Target, DNA damage-inducible protein I: MFVELIYDKRNFAGLPGARETILNELTKRMQRIFPEAEVRVKPMMTLPAINTDASKHEKELISRTVQEMFEEADMWLTEE

Starting antibody Fv: VH: EVTLKESGPALVKPTQTLTLTCTFSGFKSALRIMTVGWIRQPPGKALEWLANIHGNGDKVYNPSLKNRLTISKDTSKNQVVLTMTNMDPVDTATYYCARVFLGRFNVWGQGTMVTVSS VL: DIQMTQSPSSLSASVGDRVTITCLASEDIDKYLAWYQQKPGKAPKLLIYAAELLQSGVPSRFSGSGSGTDYTLTISSLQPEDFATYYCQQMYNDHATFGGGTKVEIK

The predicted pose of the binder on its target:
């Protein structure tokens, strides 16, 4: 299984190291539900998307996990 | 958990400028990392998207209304502000703010009713 | 701009019925489609996103399907709480467009 988050660069301007920080947190959260998942992140100037080979029910869980991750961003995303 | 609440005048006279504020509750600096949109709904009619603002401040407007709309944000106050110029009775509607996530409006405010009449 | 044509504009149905609502996009939106439920006096509630994925907390009797320009919301067995107005929405091109809505009423 692979999970690739395309995230919108417009929402992370001025946050150096955002790609690595997002990748580390997404990897941590994905491995709790899918221990063997290969996790990738891709910054783009486009609407965010989730690319994966997961089943429909697995995609729903992945998307919920990504939503929760960004709702909890004050716990893992810091400005420095 | 992020929540949103709209505020602004309930009554506006024709030709006046409407100013609406969307206030976020949740965590500080949320507006730096999220996209916020405004949507309106005239009584008994369909939803109409007005504008989005992204975390970096980039703005996107409904093309049919863009000459009348300005969207802005104040990250320090956790607020997004919409202004709409030259109000007309046809602009009477409930106005919603909402968080945009992965191409959808996943969290909505309760809405605020704005009546435009003399 | 991308236009969304939703049909029917209204329908009458009984509890237990299968209900189908369609949205046609004026161009290919690549499953960038969401469905919302709205009850009178309330904000819309997200049901389905990415054309087919169920939002957390939404009953499994709701399902979405489609690709390209043609999309469908299905309620497999209508419940009393499902009498509401339903909207589709696209955001493929950074602009959002809603369908005209479908009012589902008690027969």

The site combines the target's R10, N11 and F12, the stretch from L47 to I50, and a helical face running from K56 to M75, followed by L77. Antibody residues carry H: for the heavy chain or L: for the light chain and are numbered sequentially along each; target residues have no prefix. All structures and binding effects here are computed, not measured.

At the outset, CDR-H2 meets R10 and N11, CDR-H1 reaches F12, D74 and L77, CDR-H3 covers hydrophobic residues such as I50 and F70, and CDR-L2 lies along the helix. Each new design is built from, and compared with, the best so far, called the working design.

What does K to S at position H:28 do?

Result: Predicted binding is about the same. In CDR-H1, H:K28 has no lasting hold on the target, whereas serine hydrogen-bonds to D74 through backbone and side chain. The added bonds bring no clear benefit, and the starting sequence remains the working design.

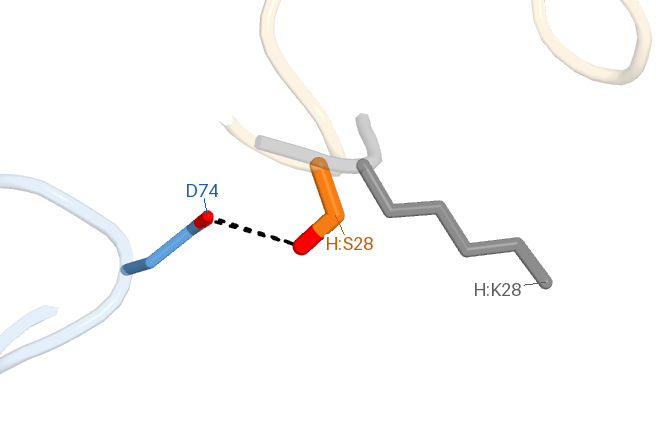
K to S at H:28 beside target D74, with the old side chain gray, the new one orange and target residues blue. Here and below, any dashes link polar atoms that lie close in one sampled model; the text follows the consensus of the predictions, so the two can differ.

What about A to S at position H:30 together with R to S at position H:32?

Result: The predicted effect is positive. Neither residue at H:30 engages the target consistently. H:R32 grazes N11, F12, G14 and L15, while serine only brushes N11. Nearby, the H:K28 backbone now hydrogen-bonds to the backbones of A73 and D74, and H:S29 rests against A73, although H:F27 leaves D74, H:L102 leaves A49 and L:M91 leaves L47. The serines may let CDR-H1 settle against the end of the helix, but neither can be credited alone. Both enter the working design.

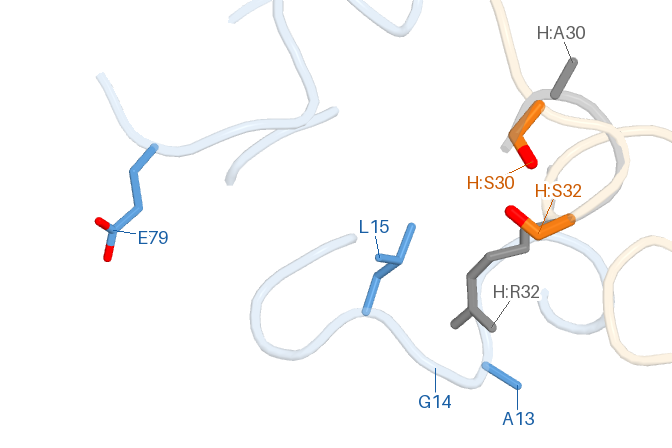
A to S at H:30 and R to S at H:32, with target A13, G14, L15 and E79.

How does E to K at position L:52 fare?

Result: It comes out far behind in the prediction. L:E52 in CDR-L2 forms a salt bridge with K59 and hydrogen-bonds through its backbone to K56. With lysine, the complex cannot be placed reliably, so its contacts are unknown. Repulsion from these target lysines is a plausible cause, and glutamate stays.

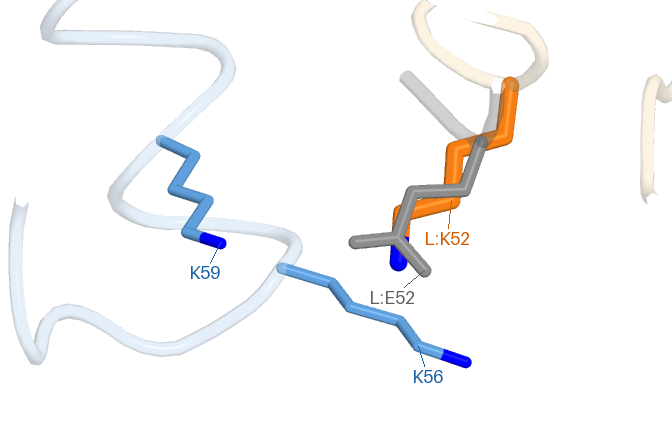
E to K at L:52, with target K56 and K59.

What follows from F to Y at position H:101?

Result: Predicted binding is much weaker. H:F101 in CDR-H3 lies against V66, Q67 and F70. Tyrosine adds a hydrogen bond to the Q67 backbone but gives up V66, and H:K28 and H:S29 lose their hold around A73 and D74. New contacts from H:R104 to Q67 and L:M91 to L47 do not compensate. The hydroxyl may displace a ring that suits this largely hydrophobic patch, and phenylalanine is kept.

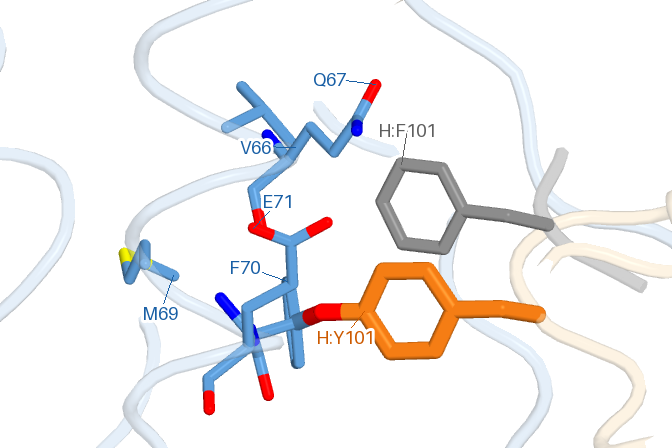
F to Y at H:101, among target V66, Q67, M69, F70 and E71.

What happens with S to P at position H:32?

Result: This design underperforms in silico. Either residue only skims N11. H:I33 gains contact with N11 and L:M91 with L47, but the backbone bonds from H:K28 to A73 and D74 disappear, as does the contact of H:S29 with A73. Proline's rigid backbone may restrict the shape of CDR-H1. Serine remains.

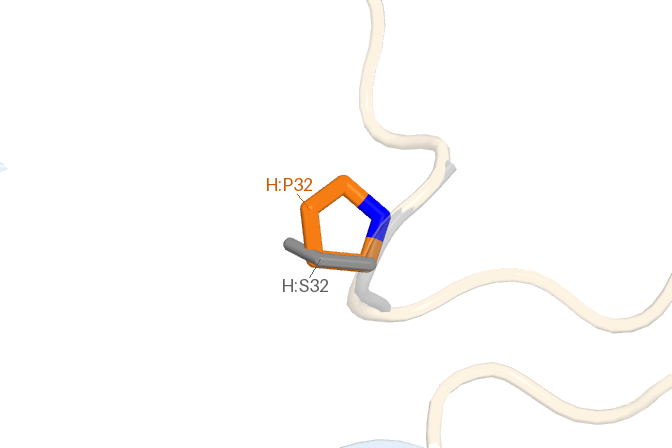
S to P at H:32, with no target residue near enough to be drawn.

How do G to I at position H:103 and Y to F at position L:92 act together?

Result: The predicted effect is negative. In CDR-H3, glycine just grazes P48, while isoleucine leans on L47. In CDR-L3, tyrosine touches L47, but phenylalanine finds no regular partner. L:M91 gains L47, whereas L:Y32 loses both its packing and its hydrogen bond there, and H:R104 switches from S63 to Q67. Added bulk or the missing hydroxyl could unsettle the arrangement around L47; this pair cannot show which. Neither edit is retained.

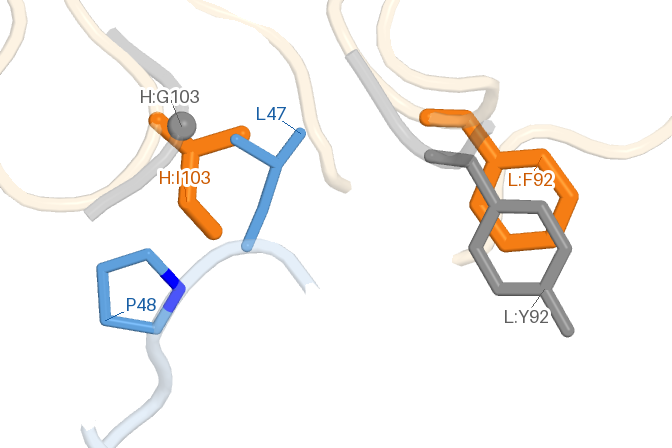
G to I at H:103 and Y to F at L:92, with target L47 and P48.

What is the effect of G to S at position H:55?

Result: The design underperforms by a wide margin in silico. H:G55 in CDR-H2 hydrogen-bonds through its backbone to N11, and the serine version yields no dependable bound structure. The loop may need glycine's small size or its unusual backbone angles, so glycine stays.

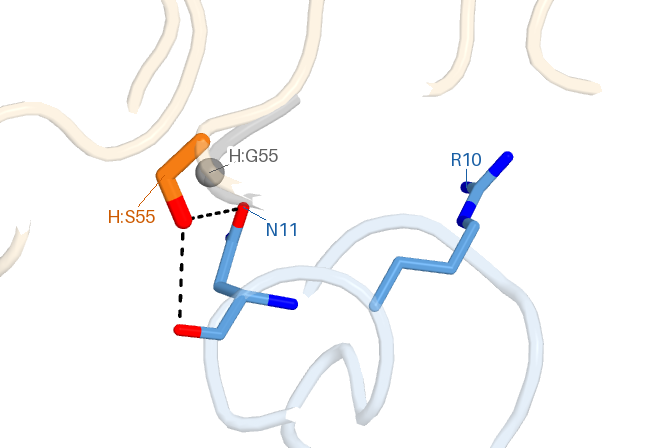
G to S at H:55, with target R10 and N11.

What does K to S at position H:28 do now that H:S30 and H:S32 are present?

Result: It comes out behind in the prediction. Lysine's backbone bonds to A73 and D74 give way to simple contact between serine and D74. H:S29 also leaves A73, L:Y32 loses its bond to the L47 backbone, and H:R104 replaces H:N106 in bonding to Q67. The edit was neutral earlier, perhaps because the loop then had no such backbone pairing to lose. Lysine is kept.

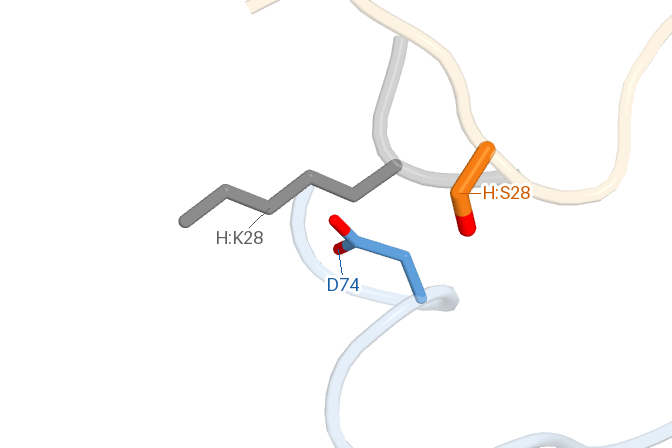
K to S at H:28 beside target D74, with the old binder laid onto the new pose.

What if K to S at position H:28 is paired with I to V at position H:33?

Result: The predicted effect is strongly negative. H:S28 lacks the backbone bonds and scarcely reaches D74. In the same loop, valine keeps isoleucine's contact with F12 but trades L77 for L15. H:S29 loses A73, H:F101 loses V66, and the salt bridge from H:R99 to E71 breaks. Since the serine alone costs less, the shorter side chain at H:33 probably adds to the damage by filling its hydrophobic patch less well. Both edits are dropped.

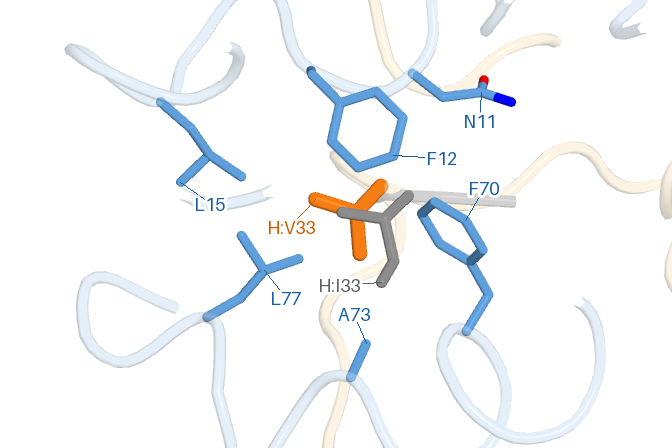
I to V at H:33, among target N11, F12, L15, F70, A73 and L77.

How does I to H at position H:33 compare?

Result: Predicted binding is stronger. Histidine keeps F12 and L77, adds L15, and hydrogen-bonds to the N11 backbone. Its ring seems to suit a hydrophobic patch with a polar edge, offering both a flat surface and a bonding nitrogen. Elsewhere, H:R99 gains packing with E71, H:F101 with P48 and H:L102 with A49, while H:S29 releases A73 and L:Y32 releases L47. H:H33 joins the working design.

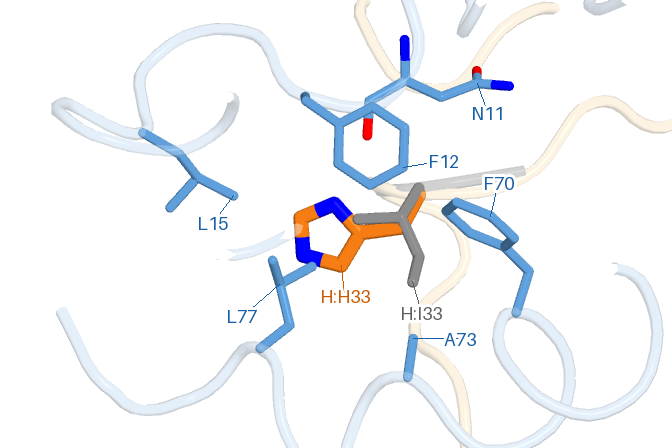
I to H at H:33, among target N11, F12, L15, F70, A73 and L77.

With H:H33 in place, what comes of K to S at position H:28?

Result: Predicted binding is weaker. Serine, like lysine, touches E72 and pairs its backbone with A73 and D74. H:S29 gains a backbone hydrogen bond to D74, and H:F101 loses P48. These small shifts do not clearly explain the outcome. Lysine stays.

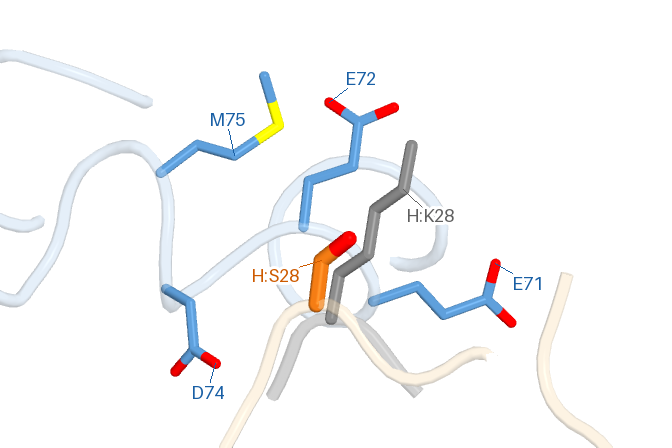
K to S at H:28, with target E71, E72, D74 and M75.

What about S to Q at position L:56?

Result: The prediction is essentially level. This CDR-L2 serine hydrogen-bonds to R64, while the longer glutamine rests against it. One kind of contact appears to substitute for the other, and the working design is unchanged.

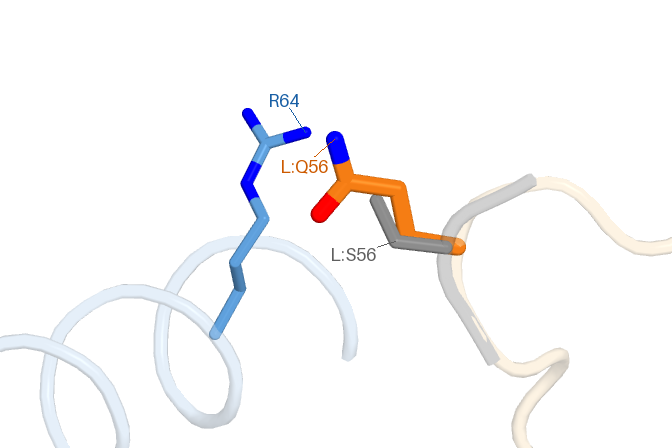
S to Q at L:56, beside target R64.

What happens when K to S at position H:28 accompanies H to Y at position H:54?

Result: The predicted effect is roughly neutral. H:S28 retains lysine's contacts and extends the backbone pairing to E71. In CDR-H2, tyrosine lies against R10 as histidine does, but without the hydrogen bond. L:Y32 gains contact with L47 and bonds to the L47 and P48 backbones, while H:R99, H:F101 and H:L102 lose packing with E71, P48 and A49, respectively. A tie can reflect either neutral edits or opposing ones, and the pair is not adopted.

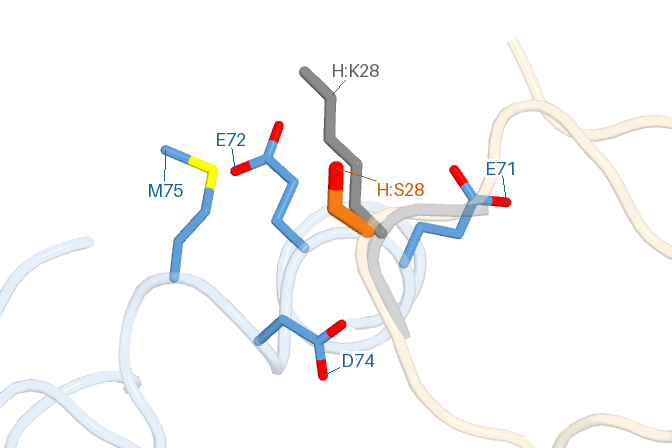
K to S at H:28 in this paired design, with target E71, E72, D74 and M75.

How does S to D at position L:56 fare?

Result: It performs about equally in silico. Aspartate replaces serine's hydrogen bond to R64 with a salt bridge. The charges match, but the cost of drawing them out of water may cancel the attraction. Serine is retained.

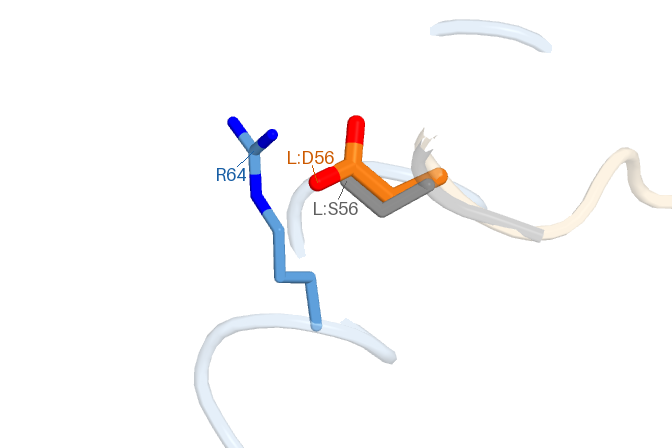
S to D at L:56, beside target R64.

What does H to Y at position H:54 do by itself?

Result: It comes out ahead in the prediction. Tyrosine again keeps the packing with R10 and gives up the hydrogen bond, and L:Y32 in CDR-L1 again touches L47 and bonds to the L47 and P48 backbones. H:F101 loses P48, H:L102 loses A49, and H:R104 loses its bond to Q67. The larger ring may support the arginine better, or the benefit may arise through L:Y32. The earlier tie now suggests that H:S28 offset this gain. H:Y54 is carried forward.

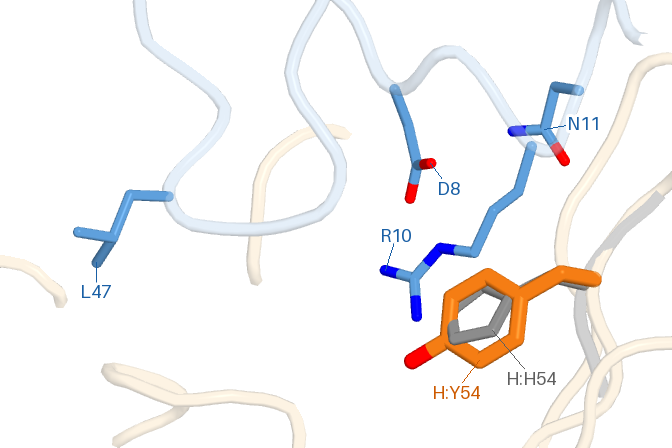
H to Y at H:54, with target D8, R10, N11 and L47.

Which design is best overall?

It is the one combining H:S30, H:S32, H:H33 and H:Y54. It far outperforms the start in silico, and its interface is modelled with confidence.

Final sequences: VH: EVTLKESGPALVKPTQTLTLTCTFSGFKSSLSHMTVGWIRQPPGKALEWLANIYGNGDKVYNPSLKNRLTISKDTSKNQVVLTMTNMDPVDTATYYCARVFLGRFNVWGQGTMVTVSS VL: DIQMTQSPSSLSASVGDRVTITCLASEDIDKYLAWYQQKPGKAPKLLIYAAELLQSGVPSRFSGSGSGTDYTLTISSLQPEDFATYYCQQMYNDHATFGGGTKVEIK

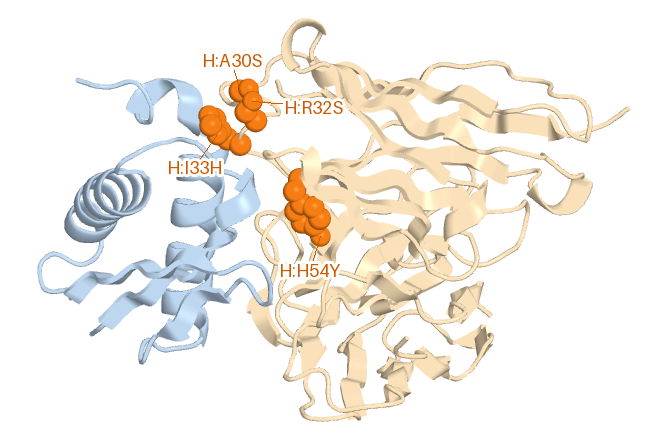
The whole final complex, with the target pale blue, the binder pale orange and the side chains that differ from the start as orange spheres.

What does this target want from a binder?

Around R10 and N11, the predictions favor tyrosine at H:54, glycine at H:55, and histidine at H:33, which both bonds to the N11 backbone and covers F12, L15 and L77. H:T35, H:N56, H:D58 and the L:D94 salt bridge to R10 also line this region, though no edit tests them.

Along the helix, they favor phenylalanine at H:101 against V66 and F70, an acidic L:52 near K56 and K59, and a CDR-H1 whose backbone pairs with A73 and D74, with lysine at H:28 and serines together at H:30 and H:32. Around L47 and P48, the preferred design uses H:L102 and the tyrosines L:Y32 and L:Y92, leaving glycine at H:103. L:56 accepts serine, glutamine or aspartate about equally.

The predictions argue against lysine at L:52, tyrosine at H:101, serine at H:55, proline at H:32, and isoleucine at H:103 combined with phenylalanine at L:92. Once H:S30 and H:S32 are present, they also disfavor serine at H:28, especially alongside valine at H:33.